# Minibinder variants against membrane-bound hydrogenase subunit beta

The target was membrane-bound hydrogenase subunit beta from Methanomicrobiales: MTDAFLTPGQVAERFTARFGAGVHGTRIGERREGKKKEPNYNIWIDLERDLLKPAIRVLMELDYPHLSVISGSDMGDSIRLLYHFSLYYGRVKGEYTVTFSVLLPKDDLTVPTISDLIPGAVFSEREKQEFLGVKVSGIPDGRRLFLPEDFPEGIYPWRRDDTGIPDGMVKDLWASKRPADRPAPPLPEAPACEPDKEESTPSPAGREHGKEGSQS

The starting design was a 64-residue minibinder: MRRIFYVEYEEVLVVEYQTEGGTKYLVLVNLEIYDDDGSYNRSALLLESTDPEEVYEVLEEFAQ

Predicted starting complex, target first:
Amino acid sequence: MTDAFLTPGQVAERFTARFGAGVHGTRIGERREGKKKEPNYNIWIDLERDLLKPAIRVLMELDYPHLSVISGSDMGDSIRLLYHFSLYYGRVKGEYTVTFSVLLPKDDLTVPTISDLIPGAVFSEREKQEFLGVKVSGIPDGRRLFLPEDFPEGIYPWRRDDTGIPDGMVKDLWASKRPADRPAPPLPEAPACEPDKEESTPSPAGREHGKEGSQS
Amino acid sequence: MRRIFYVEYEEVLVVEYQTEGGTKYLVLVNLEIYDDDGSYNRSALLLESTDPEEVYEVLEEFAQ
């Protein structure tokens, strides 16, 4: 079988061959759904933070990568950043995702900007600075994007340590509440689109208010 | 044709803090979006207000 595009294994090997010990691990996921059999690939590559820009240049050798999002999580001792790229965007039927994963120990939360290679990354980078307290070195515009300018400095809403939202700032009557139920997965298809979301969740406590009796 | 994501986890925080203009309230959301490949998160500011009644309205609509 011959493809015009590298296989997921060949993509992962490019990074291990190029960077050696700077790649701490790779993982490949593949799913094919329904009778259409369109492949959905996710290639995870764990990288040292200083290899982010060189790794993006490796992607550029294959095709121009499209950044979907930078996501981040407080892992306890570290912050994990995930850089989600679509490879072969618009040229394959399924999804061809390459995800770079970096860990930042909490005593050193600096990561280089990628905005000189991927200009649109600045928005996600600003979000990570203000919500997680990551320092993106070289970011061209590090101003807050989401939080108000008068929001206290040194408080990062998604941190799970003493730099997160203090209990005194969280209102009990207004404290976060998960939706009572999550919706069932869609039966016919697993979308990757970004639809408008106006679906209300079922009321968790109230009994029988808002029961519709639409008759057509 | 519209596609619907299923959001498995959602964290909503109501934050109250003092400013030079008085007490301000934020409603912050951290949405975990799951798809076939894994999970992603997105941050959103649903409300910035000095009126606590607006906060109640957002919370009631969100909690439904």

At the site, the binder's first strand paired with the target backbone at Met169 and Lys171. Its sheet covered the target's nonpolar Phe151, Trp158 and Ile165, and made hydrogen bonds to target Gly72, Glu127 and Asp150. Below, residues numbered above 64 are the target's, and the rest are the binder's unless marked otherwise.

All structures and binding effects here were computed, not measured.

## Glu16 to Asn and Leu45 to Ser

With Asn16 and Ser45, the predicted interface was less stable than the start's. Glu16 had paired with the Met169 backbone and formed a salt bridge with Lys171, while Leu45 only grazed Phe146. Losing the charge may have mattered, but the variant could not be placed reliably.

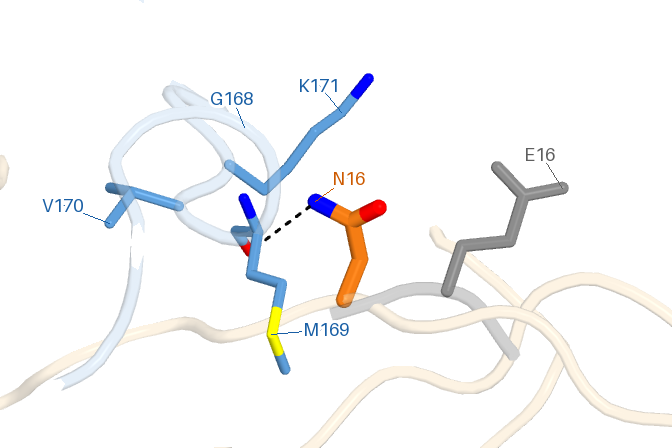
Glu16 to Asn near Met169 and Lys171, with the old side chain gray, the new one orange and target residues blue. Each close-up shows one of several predicted models, with close polar atoms joined by dashes; some don't hold up in repeat predictions, and the text doesn't count them.

## Val55 to Gln and Tyr56 to Val

For the binder carrying Gln55 and Val56, modelled association was on par with the start. The helix lost Tyr56's packing against Trp174, Gln55 brushed Asp172, and the binder sat differently. That aromatic contact appeared dispensable here.

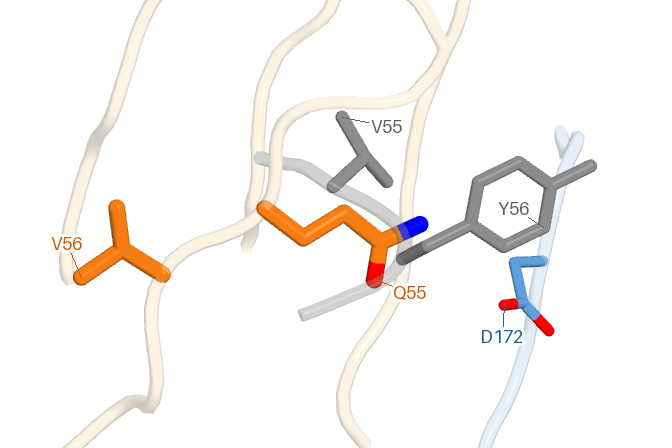
Tyr56 to Val and Val55 to Gln, with Asp172.

## Glu10 to Asp and Ser43 to His

The Asp10 and His43 variant was predicted to bind about as strongly as the start. In the third strand, histidine kept serine's packing against Phe131 and Trp158 but lost its hydrogen bonds to Glu127 and Trp158. Asp10 made only glancing contacts. Gains elsewhere, including a salt bridge from Arg3 to target Glu33, may have compensated.

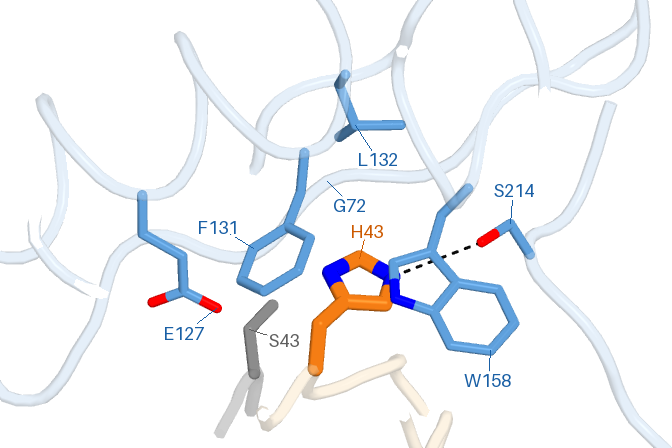
Ser43 to His among Glu127, Phe131 and Trp158.

## Tyr6 to Arg and Tyr40 to Phe

With Arg6 and Phe40, the computed interface was about as stable as before. Position 6 lost only a faint touch on Lys197. Without its hydroxyl, the ring at 40 moved from His84 to Ser71, apparently an even trade.

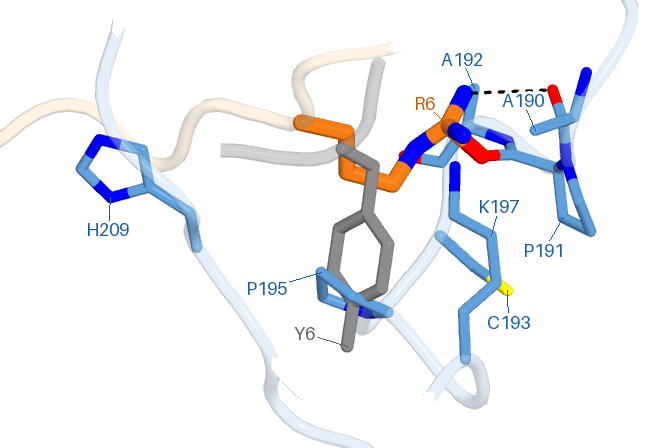
Tyr6 to Arg near Cys193, Pro195 and Lys197.

## Val12 to Ile and Val15 to Tyr

For the binder carrying Ile12 and Tyr15, predicted association was disfavored relative to the start. Position 12 stayed off the target. Tyrosine kept Val15's contact with Ile165 but exchanged Met169 for Phe151. The larger ring may have displaced the sheet, since Leu28 left Pro157 and Asn30 left Trp158.

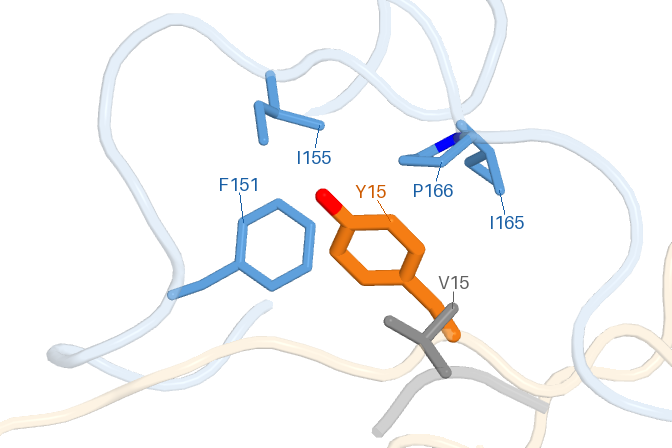
Val15 to Tyr beside Phe151 and Ile165.

## Tyr17 to Asp and Phe62 to His

The Asp17 and His62 variant was expected to bind less strongly than the start. Tyr17 had hydrogen-bonded to Asp150 and lain against Phe151, Pro152 and Met169, whereas Phe62 had no lasting contact. No dependable pose emerged, but aspartate would plausibly forfeit that packing and repel Asp150.

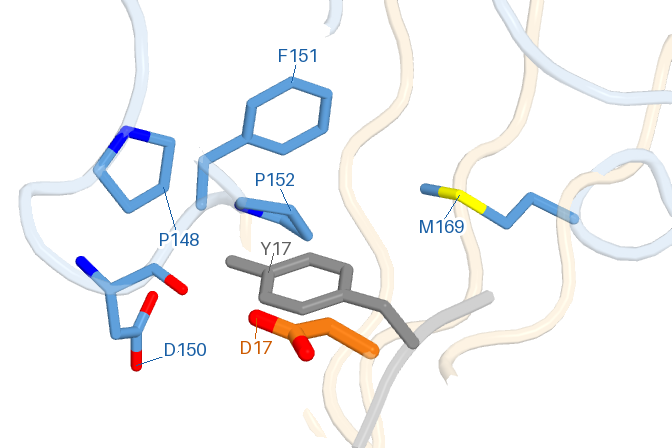
Tyr17 to Asp, overlaid on the earlier pose, with Asp150, Phe151 and Pro152.

## Arg3 to Tyr and Ser43 to Arg

With Tyr3 and Arg43, the modelled interface remained about as stable as the start's. Loop position 3 moved from Cys193 to Ser214 and Gln215. Arg43 gave up Glu127 but held Trp158 through packing and a backbone hydrogen bond. New Tyr9 contacts with Trp174 and Pro185 perhaps offset the losses.

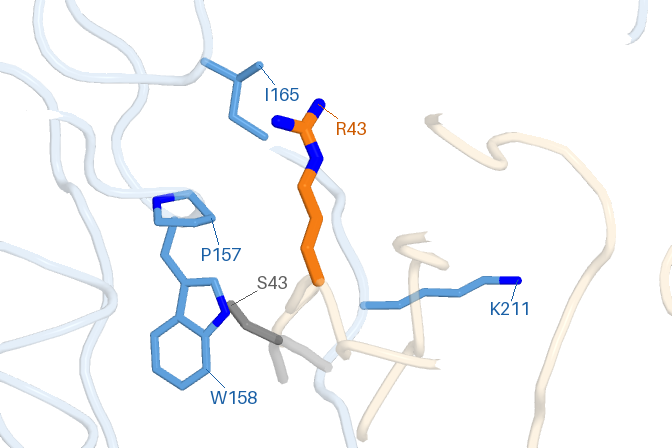
Ser43 to Arg near Pro157 and Trp158.

## Val7 to Leu and Tyr17 to Val

For the binder carrying Leu7 and Val17, computed association was less favorable than for the start. Position 7 remained out of contact. Val17 still reached Phe151 and Pro152 but not Asp150 or Met169, suggesting that a small nonpolar group did only part of tyrosine's job.

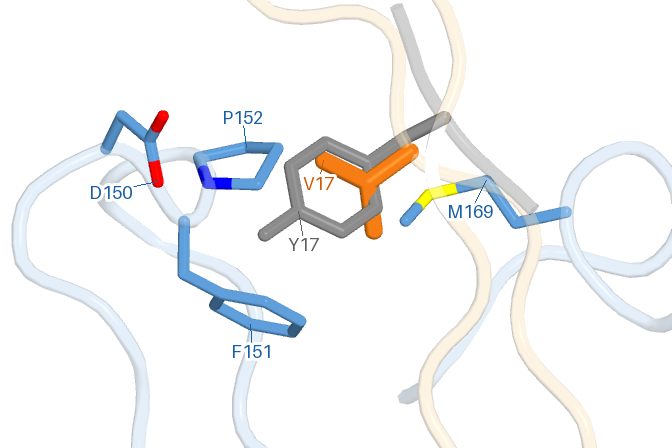
Tyr17 to Val with Asp150, Phe151, Pro152 and Met169.

## Asp37 to His and Pro52 to Ile

The His37 and Ile52 variant was predicted to bind more strongly than the start. Loop residue Asp37 had rested against target Asn42; histidine instead hydrogen-bonded to Ser86 and Glu95, plausibly suiting that acidic neighbor better. In the helix, Ile52 just reached Lys171. As the binder shifted, Arg2 bonded to Ser68, and Tyr34 replaced Asp36 as the partner of target Arg31. Neither replacement was tested alone, and both were carried forward in the best design so far.

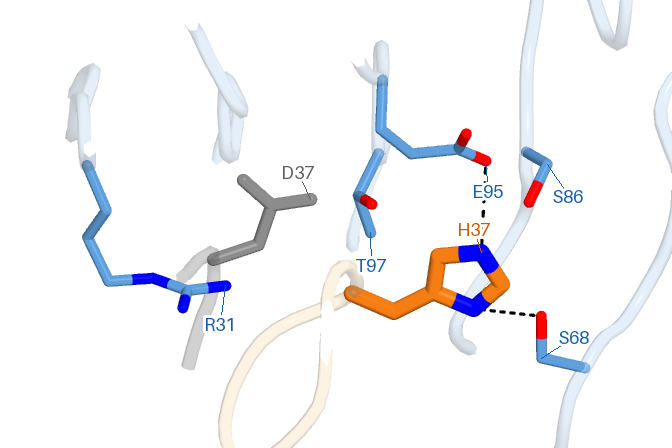
Asp37 to His near Ser86, Glu95 and Thr97.

## Leu28 to Val and Glu53 to Asp

With Val28 and Asp53, the predicted interface was less stable than in the best design so far. From the second strand, Leu28 had reached Leu147, Pro157 and Trp158. Valine, probably too short, held none of them, and the pose changed. Position 53 made no persistent contact in either form.

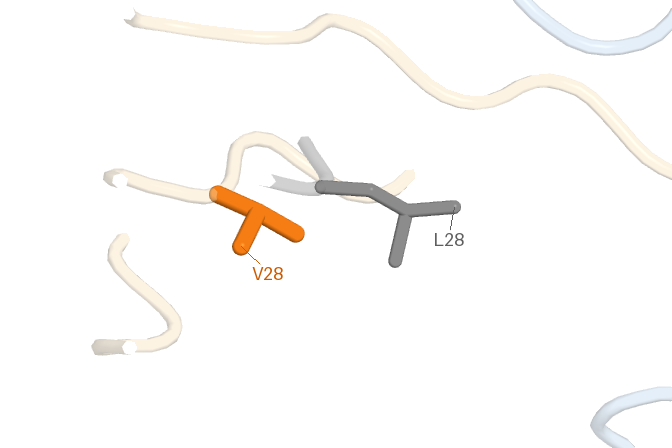
Leu28 to Val, with no target residue close enough to draw.

## Arg2 to Ser and Tyr25 to His

For the binder carrying Ser2 and His25, modelled association was disfavored relative to the best design so far. Serine apparently lacked the reach for arginine's hydrogen bonds to Ser68 and Ser86, and His37 also lost its bond to Glu95. Position 25 stayed clear of the target.

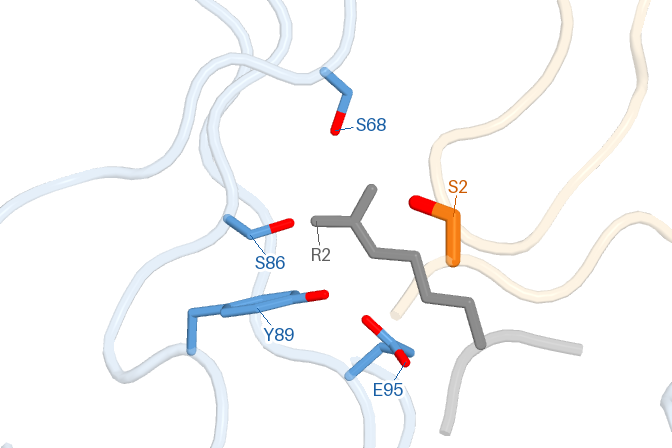
Arg2 to Ser near Ser68, Ser86 and Glu95.

## Glu48 to Trp and Val55 to Met

The Trp48 and Met55 variant was expected to bind less strongly than the best design so far. Glu48 had lain against Pro148, and Val55 against Leu173. Both contacts vanished in a different pose, perhaps outweighing any relief from removing a negative charge near Asp150.

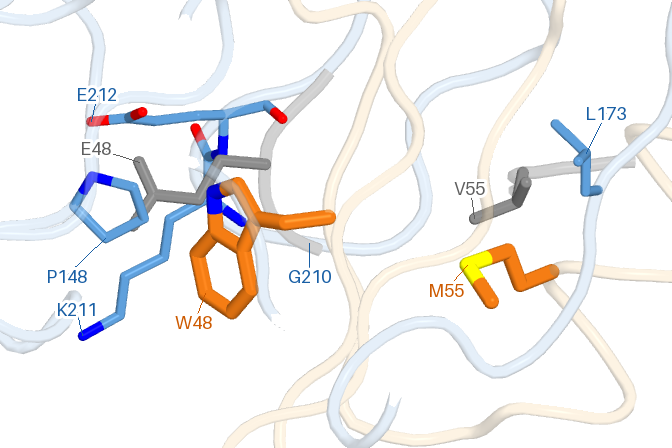
Glu48 to Trp and Val55 to Met, with Pro148 and Leu173.

## Glu11 to Arg and Tyr17 to Arg

With arginine at 11 and 17, the computed interface was far less stable than in the best design so far. Packing between position 11 and Trp158 dwindled. Arg17 lost all of tyrosine's contacts and bonded to the Leu145 backbone in a new pose, again suggesting that the ring anchored this strand.

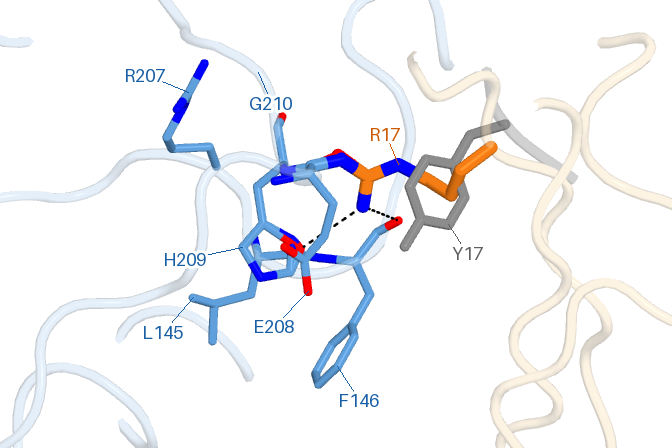
Tyr17 to Arg near Leu145 and Phe146.

## Arg2 to His and Asn41 to Val

For the binder carrying His2 and Val41, predicted association fell below that of the best design so far. Position 2 lost its bonds to Ser68 and Ser86. Valine, whose side chain cannot hydrogen-bond, exchanged Asn41's link to the Gly72 backbone for packing against Trp158, which Glu11 and Leu13 left. Either replacement could have been responsible.

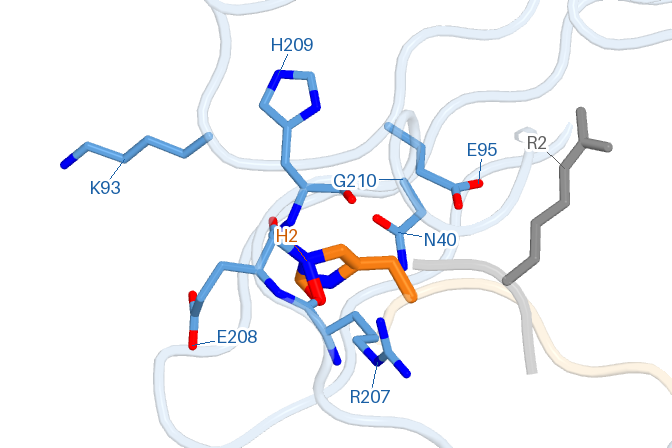
Arg2 to His near target Asn40 and Glu95.

## Phe5 to Ala and Glu16 to Trp

The Ala5 and Trp16 variant was modelled as binding less strongly than the best design so far. Alanine lost Phe5's contact with target Glu33. Trp16 kept the strand pairing and added a bond to the Gly168 backbone, but sacrificed the Lys171 salt bridge. The gain seemingly did not cover the losses.

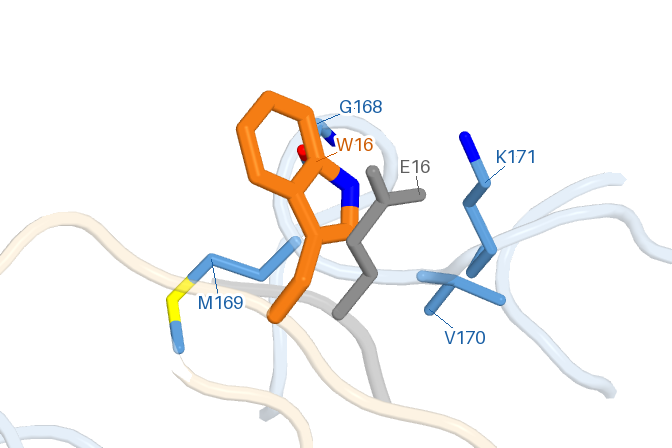
Glu16 to Trp beside Gly168, Met169 and Lys171.

## Asn30 to Lys and Phe62 to Ile

With Lys30 and Ile62, the predicted interface was far more stable than in the best design so far. In the second strand, lysine kept asparagine's packing against Trp158 and added hydrogen bonds to Ser73 and the Gly72 backbone. Its long chain and terminal amine plausibly suited an aromatic surface bordered by polar groups. In the helix, Ile62 met Pro186, where Phe62 had lacked a steady partner. Leu13 also gained Ile165, although His37 lost its bond to Glu95. The two replacements' contributions could not be separated, and both were carried forward.

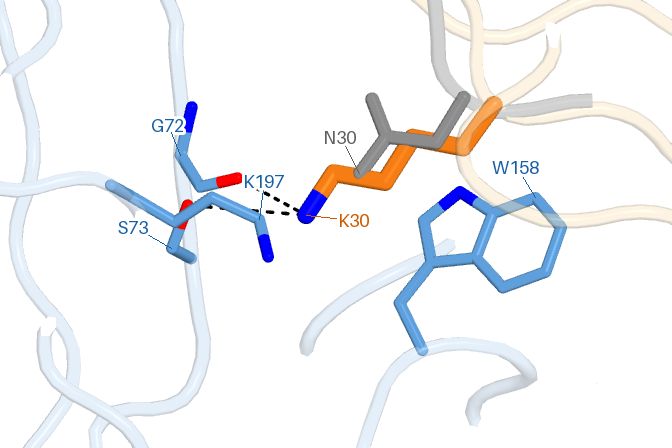
Asn30 to Lys with Gly72, Ser73 and Trp158.

## Glu11 to Ala and Tyr25 to Phe

For the binder carrying Ala11 and Phe25, computed association was on par with the best design so far, which was retained. Alanine still touched Trp158, so Glu11's salt bridge with Arg160 seemed to add little. Either ring at 25 only skimmed Lys171.

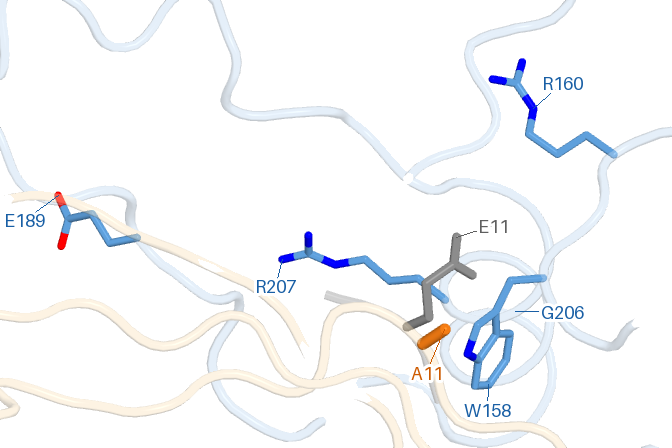
Glu11 to Ala near Trp158 and Arg160.

## Asn41 to Leu and Ser43 to Leu

The Leu41 and Leu43 variant was predicted to bind far less strongly than the best design so far. Asn41's hydrogen bonds to Ser71 and Gly72 disappeared, as did Ser43's to Glu127 and Trp158, and Lys30's to Gly72. Leu43 did pack against Phe131, Leu132 and Trp158. Earlier tolerance of bulky residues at 43 pointed toward Asn41 as the costlier loss, though no variant isolated it.

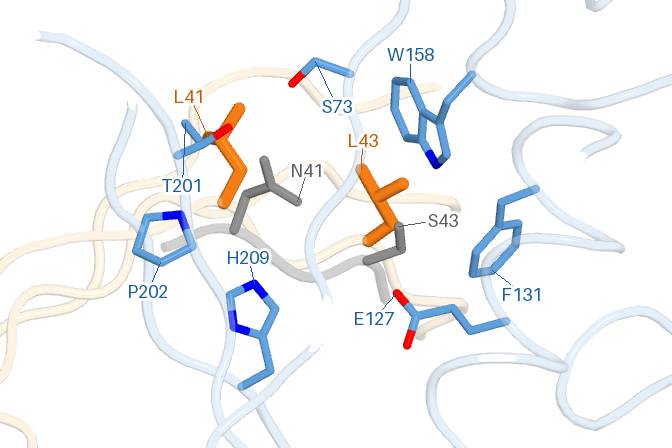
Ser43 to Leu and Asn41 to Leu among Ser73, Glu127, Phe131 and Trp158.

## The best design and what the target favored

The best design overall combined Asn30 to Lys, Asp37 to His, Pro52 to Ile and Phe62 to Ile. Its interface was modelled with confidence, and its predicted binding was far better than the start's.

Its sequence was: MRRIFYVEYEEVLVVEYQTEGGTKYLVLVKLEIYDDHGSYNRSALLLESTDIEEVYEVLEEIAQ

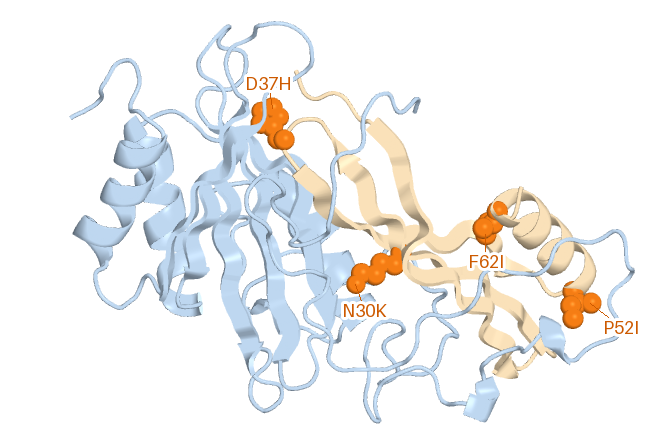
The whole complex, with the target pale blue, the binder pale orange and side chains that differ from the start as orange spheres.

The predictions favored a first strand paired with target Met169 and Lys171, carrying compact Val15, acidic Glu16 and tyrosine at 17 for Asp150 and Phe151. They also favored leucine's reach at 28 into the nonpolar patch around Trp158. Toward the target's strands, hydrogen-bonding side chains were preferred: Arg2, Lys30, His37 and Asn41. The gains with Lys30 and His37 each came alongside an isoleucine in the helix.

Positions 6, 10, 40 and 43 accepted some change. The predictions argued against replacing Tyr17, shortening Arg2 or Leu28, making Asn41 nonpolar, or putting large rings at 15, 16 or 48, although each of these lessons rested on paired replacements.